A phenylalanine sits on a strand of the target, with a pair of tyrosines, a short helical stretch and a basic tail completing the site. The target is the KH-like domain of the GTPase Der from Thermodesulfovibrio yellowstonii, and the binder is a 76-residue minibinder. Every verdict on binding comes from scoring a predicted structure, and nothing is measured.

Target: KRVSTSELNRLFSEKLKDVIMSSHGKELKFYYITQVNVAPPTFVVFVNDQSAVKQHHIKFIEKLLRETFHFKFSPINIKIKQRK

Starting binder: SETFSIPADELRIMALALGLDPELAELFVKVVEENGGRITKRELLRIAKEYAGDDEEIIEVVEDIIDPLEVIQEYQ

The two are predicted to dock like this:
């Protein structure tokens, strides 16, 4: 199952723009998401600070993708990359 | 020179999400549209230089686009 980059980034803009998590006095910002593989579904997420991403952020993104795009029971791989 | 394969509408979304000037983003998009979904690193740098000259800030912004293109290329 492939999800368009447009739909992914619309979802991120709607649901993750307002998730402001102050870790060490800094906001965690999610810039961009795209799907790079379908089997298993694999998504690359670009952020401002990779070290600020915790497991609960990854689980939140996973849950959001499963619920929005109906990825029942399949493994979802989420790769975090820092904007240089 | 490294060649990136990316649909034009995906490049537009990426460039705007990463903060590239919309006018420069459209210049990149036009090259991708004209070349069947392909653009080279050399073309990206040439277009950026023509757009903004030798401005170091613009070169850094273009590198912000090249980095995710290289990352995504690894999965193709």
């Amino acid at each position: 199952k492939r999800v368009s980059t447009s739909e992914l980034n619309r979802l991120f803009s709607e649901k993750l723009k307002d998730v402001i998590m102050s870790s060490h006095g800094k906001e965690l910002k999610f810039y961009y998401i795209t799907q790079v593989n379908v089997a298993p579904p694999t998504f690359v997420v670009f952020v401002n600070d990779q070290s600020a991403v915790k497991q609960h952020h990854i689980k939140f993104i996973e849950k959001l993708l499963r619920e929005t795009f109906h990825f029942k029971f399949s493994p979802i791989n989420i790769k975090i990359k820092q904007r240089k | 020179s490294e060649t990136f394969s990316i649909p034009a509408d995906e490049l537009r979304i990426m460039a705007l999400a990463l903060g590239l000037d919309p006018e420069l983003a459209e210049l990149f998009v036009k090259v991708v549209e004209e070349n069947g979904g392909r653009i080279t690193k050399r073309e990206l740098l040439r277009i950026a230089k023509e757009y903004a000259g030798d401005d170091e800030e613009i070169i850094e912004v273009v590198e912000d686009i090249i980095d995710p293109l290289e990352v995504i290329q690894e999965y193709q």

Binder helix 1 faces the target's helical Thr5, Ser6 and Asn9, its strand residues Tyr32 and Thr34, and Arg83 in the tail. Helix 4 lies across the target's Thr34, Val36, Val44, Phe46 and Lys81 and forms salt bridges with Arg83 and Lys84. Each design alters the reference, meaning the best binder so far, and all swaps are in the binder.

## Design 1: I13V

Ile13, in helix 1, rests against the target's Thr5, Ser6 and Asn9. Valine leaves predicted affinity about level, so the reference stands. The shorter side chain loses Ser6, and binder Asp67 stops packing on target Lys84. Neither contact seems essential.

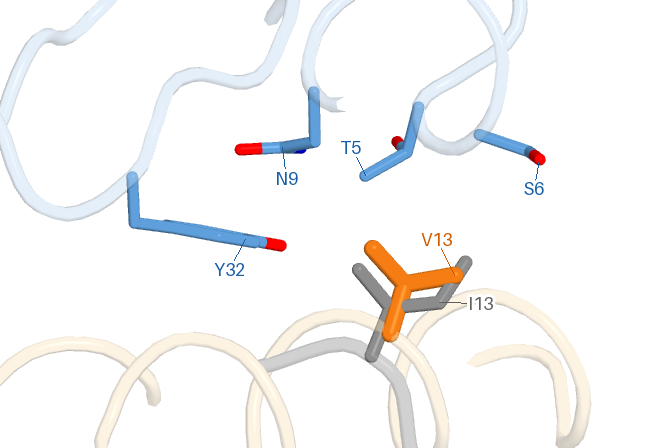
I13V near Thr5, Ser6, Asn9 and Tyr32, with the old side chain gray, the new one orange and target residues blue. Here and below, any dashes link polar atoms that lie close in one sampled model; the description keeps to bonds found in a majority of the models.

## Design 2: Y75F

Tyr75, in helix 4, covers the target's Val36 and Val44. With phenylalanine the predicted effect is neutral, and the swap is not kept. The ring retains both valines and adds Lys79, suggesting that the hydroxyl contributes little.

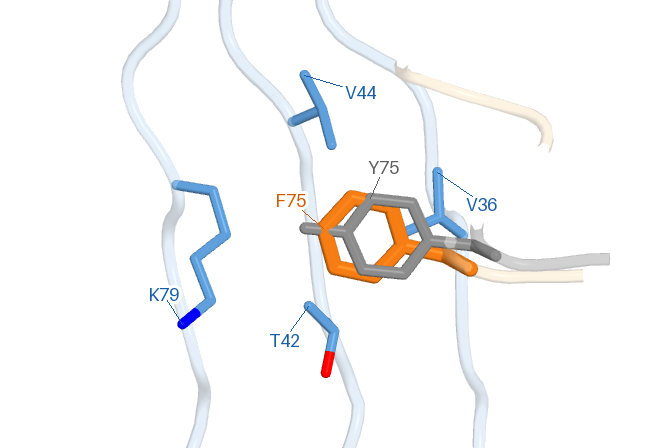
Y75F with target Val36, Thr42, Val44 and Lys79.

## Design 3: E10I

Glu10, in helix 1, touches target Thr5 and hydrogen-bonds to Tyr32 and Thr34. Isoleucine scores far below the reference and is discarded. The binder cannot be placed reliably, perhaps because a hydrocarbon side chain leaves these polar groups without a partner.

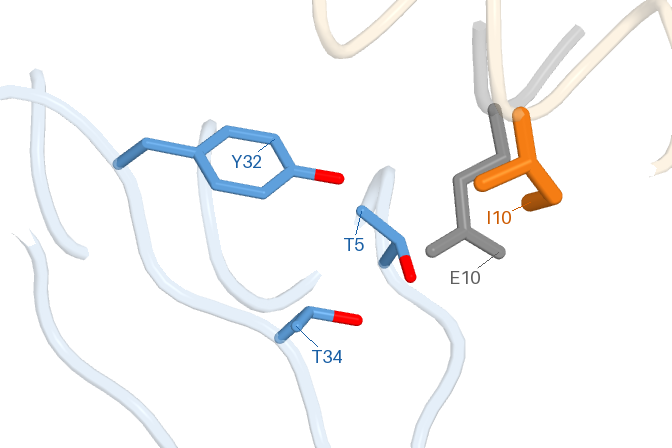
E10I with target Thr5, Tyr32 and Thr34.

## Design 4: L18F

Leu18, in helix 1, leans on target Arg83 and hydrogen-bonds to it through the backbone. Phenylalanine is predicted to strengthen binding, and this becomes the reference. It keeps both interactions and reaches Tyr31, Tyr32 and Phe46. A broad ring probably fills this aromatic corner better than leucine.

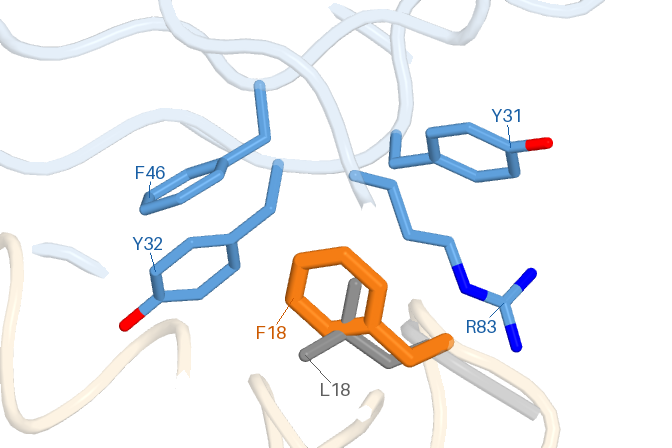
L18F among target Tyr31, Tyr32, Phe46 and Arg83.

## Design 5: E10D

In the current reference, Glu10 packs against and hydrogen-bonds to target Thr5. Predicted affinity increases with aspartate, which is carried forward. The contacts are unchanged and do not explain the gain, though a shorter carboxylate may be easier to hold in place.

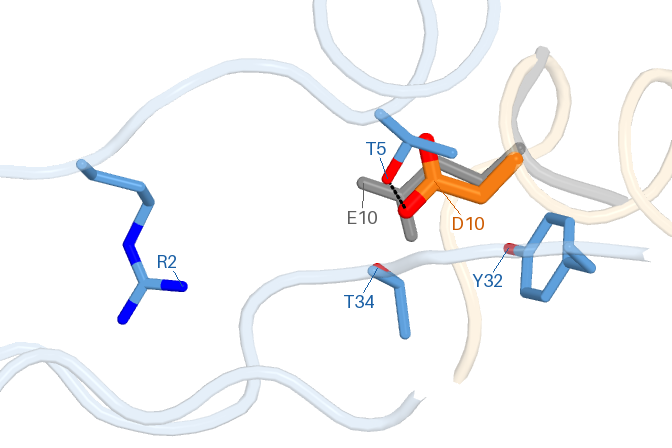
E10D with target Arg2, Thr5, Tyr32 and Thr34.

## Design 6: D10T, I13H, D64M

Asp10 hydrogen-bonds to target Thr5, Ile13 touches Thr5, Ser6, Asn9 and Tyr32, and Asp64 in helix 4 forms a salt bridge with Arg83. The predicted effect of replacing all three is strongly negative, and the reference holds. No dependable binding geometry emerges. Losing two carboxylates and a hydrophobic contact could all matter, but their shares cannot be separated.

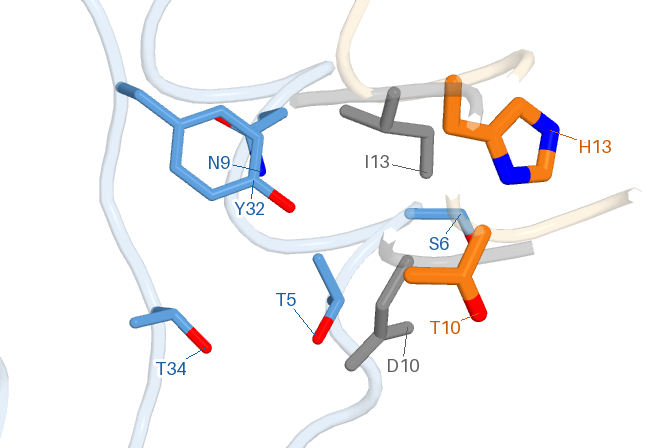
I13H and D10T with target Thr5, Ser6, Asn9, Tyr32 and Thr34.

## Design 7: F18I

Phe18 now contacts the target's Tyr32, Phe46 and Arg83. Isoleucine is predicted to weaken binding sharply and is dropped. It touches Tyr31 and holds Arg83 but loses Tyr32 and Phe46, which suggests that a short, branched side chain cannot span the corner.

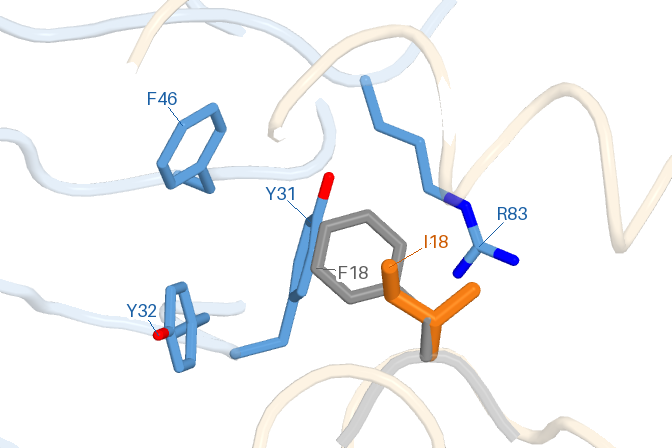
F18I among target Tyr31, Tyr32, Phe46 and Arg83.

## Design 8: F18M

Methionine replaces the same ring, between target Tyr32, Phe46 and Arg83. It scores below the reference, so Phe18 stays. Met18 reaches Phe46 and Arg83 but misses Tyr32. Its length seems to substitute only partly for a flat aromatic face.

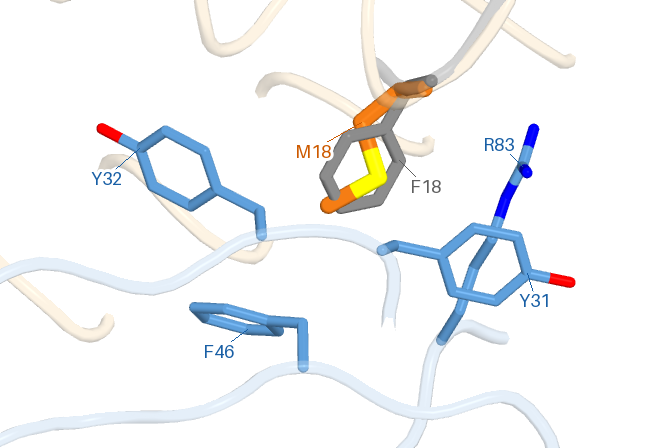
F18M among target Tyr31, Tyr32, Phe46 and Arg83.

## Design 9: D10S

Serine takes the place of Asp10, the hydrogen-bond partner of target Thr5. Predicted affinity decreases, and the swap is set aside. Ser10 keeps that bond and adds a backbone hydrogen bond with Tyr32. The contacts do not account for the decline, but the missing negative charge might.

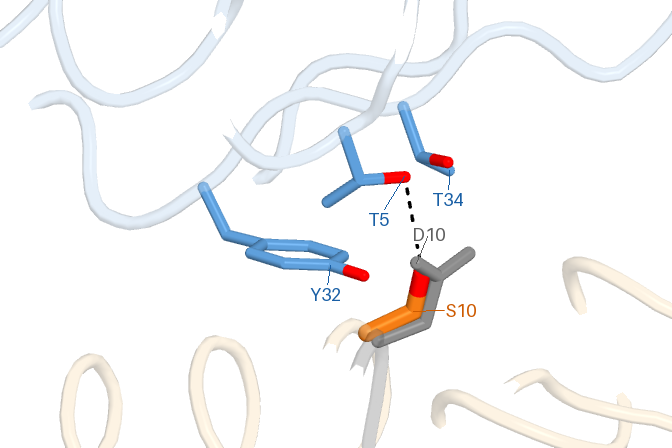
D10S with target Thr5, Tyr32 and Thr34.

## Design 10: P68W

Pro68, in helix 4, sits against target Phe46. Tryptophan is predicted to diminish binding greatly and is not retained. It touches Phe46 and Lys81, while binder Val71 loses Phe46. The bulky ring may prop the helix away from the strands.

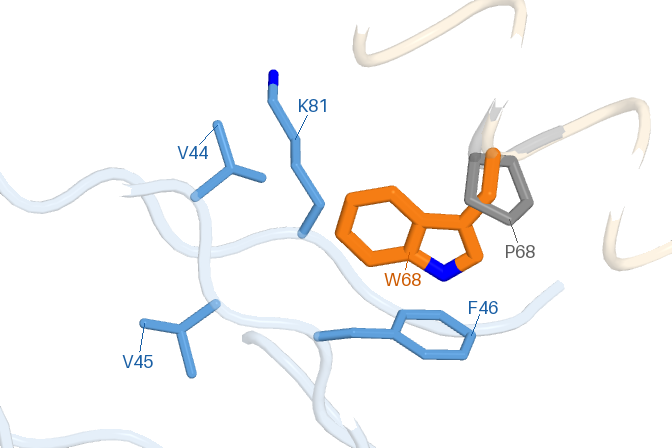
P68W with target Val44, Val45, Phe46 and Lys81.

## Design 11: P68A

Alanine replaces the same proline on target Phe46. The predicted effect is positive, making this the reference. Ala68 keeps Phe46, binder Ile72 gains it, and Asp64 now packs on target Arg83. Binder Phe18 and Asp67 lose their packing on target Tyr32 and Lys84, respectively. A small, helix-friendly residue plausibly lets helix 4 settle more snugly.

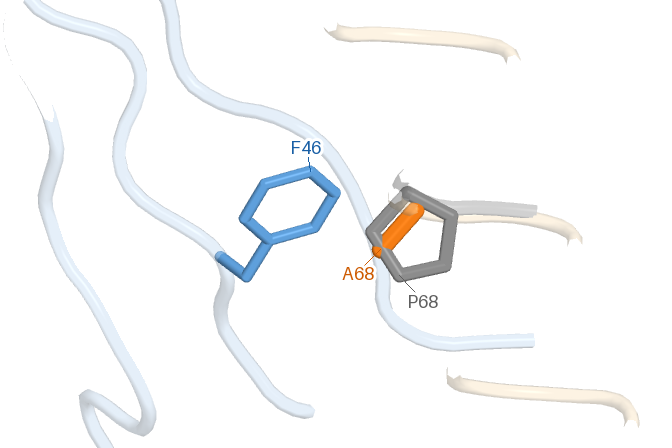
P68A beside target Phe46.

## Design 12: A8S, M14L, A17N

In helix 1, Ala8 has no lasting contact with the target, while Met14 and Ala17 both touch its Tyr32. Together the swaps are predicted to boost binding, and all three enter the reference.

Ser8 still makes no consistent contact, Leu14 keeps Tyr32, and Asn17 hydrogen-bonds to target Asn9 and the backbone of Tyr31. Binder Asp10 also gains a backbone hydrogen bond with target Tyr32, and binder Tyr75 reaches Lys79. The added polar links are a plausible cause, although no swap is tested alone.

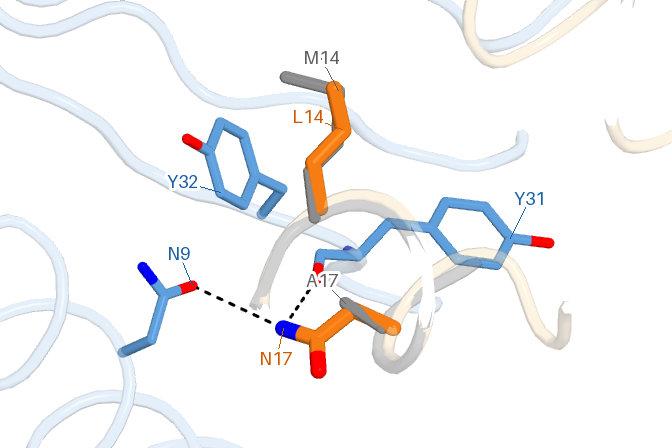
A17N and M14L with target Asn9, Tyr31 and Tyr32.

## Design 13: D10T

Asp10 now hydrogen-bonds to target Thr5 and, through the backbone, to Tyr32. Threonine is predicted to weaken binding, so aspartate remains. Thr10 touches Thr5 but makes neither bond, and binder Ile13 and Tyr75 lose target Thr5 and Lys79, respectively. As with serine, a hydroxyl seems a poor stand-in for the carboxylate.

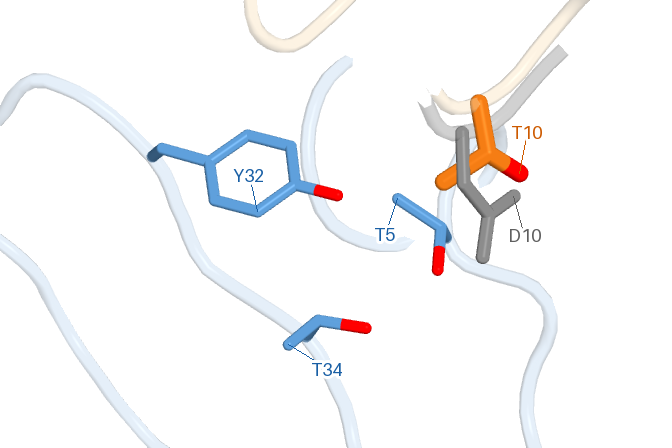
D10T with target Thr5, Tyr32 and Thr34.

## Design 14: I72Y

Ile72, in helix 4, lies on the target's Thr34 and Phe46. With tyrosine, predicted affinity decreases and the reference is unchanged. The ring trades Phe46 for Val36, and binder Asp10 loses its backbone bond with target Tyr32. Tyrosine may be too long for the space beside Phe46.

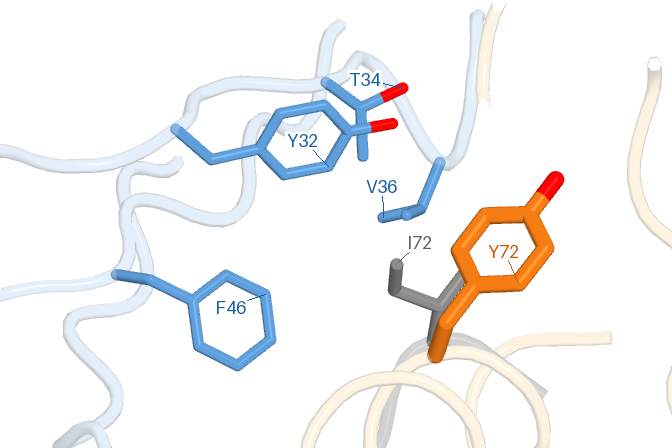
I72Y with target Tyr32, Thr34, Val36 and Phe46.

## Design 15: F18S, A68L, I72S

Phe18, Ala68 and Ile72 all touch target Phe46. Phe18 also meets Tyr31 and Arg83, and Ile72 meets Thr34. The combination scores far below the reference and is dropped. Its placement on the target is uncertain. Two serines strip away hydrophobic surface and leucine may crowd position 68, but no single swap can be blamed.

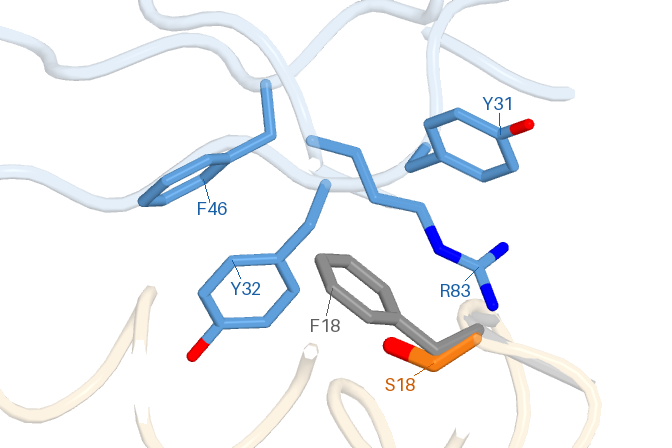
F18S with target Tyr31, Tyr32, Phe46 and Arg83, the variant overlaid on the earlier design's pose.

## Design 16: D10V, V61E, V71Q

Asp10 bonds to target Thr5 and Tyr32. In helix 4, Val61 only grazes Arg83, and Val71 contacts Phe46 and Lys81. The predicted effect is negative, and none of the swaps is kept. Val10 makes neither hydrogen bond, Glu61 remains marginal to Arg83, and Gln71 loses Lys81. The loss at position 10 fits earlier results, though the others may contribute.

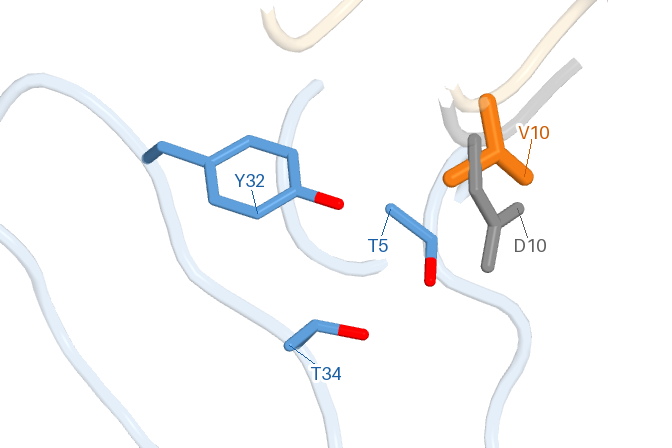
D10V with target Thr5, Tyr32 and Thr34.

## Design 17: Y75N

Tyr75 spans the target's Val36, Val44 and Lys79. Asparagine scores about even with the reference, which stays. Asn75 keeps Val44 and hydrogen-bonds to Lys79, while binder Gln76 picks up Val36 and Ile72 touches target Tyr32. These contacts may offset the lost ring.

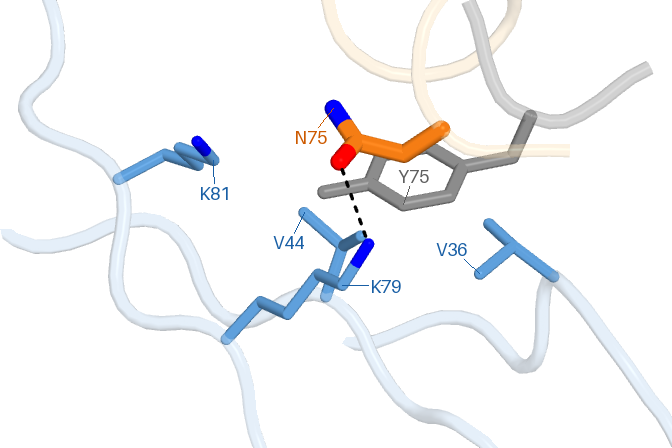
Y75N with target Val36, Val44, Lys79 and Lys81.

## What the target wants

Design 12 is the best overall, carrying A8S, E10D, M14L, A17N, L18F and P68A. It scores far above the start, and its interface is predicted with confidence.

Final binder: SETFSIPSDDLRILALNFGLDPELAELFVKVVEENGGRITKRELLRIAKEYAGDDEEIIEVVEDIIDALEVIQEYQ

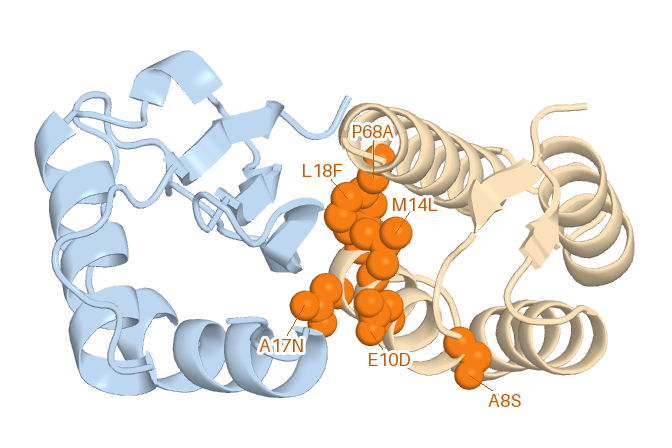
The final complex, with the target pale blue, the binder pale orange and side chains that differ from the start as orange spheres.

The predictions favor hydrophobic packing around target Phe46: an aromatic ring at binder position 18, a small residue at 68, and compact aliphatic side chains at 71 and 72. At position 10 they favor a short carboxylate hydrogen-bonded to target Thr5.

The best model also has binder Leu14 on target Tyr32, Asn17 bridging target Asn9 and Tyr31, and Asp64 paired with target Arg83, though none is tested alone. There appears to be more freedom at 13, where valine matches isoleucine, and at 75, which accepts phenylalanine or asparagine.

The predictions argue against uncharged residues at 10, especially isoleucine, against aliphatic replacements for the ring at 18, and against large aromatics at 68 or 72.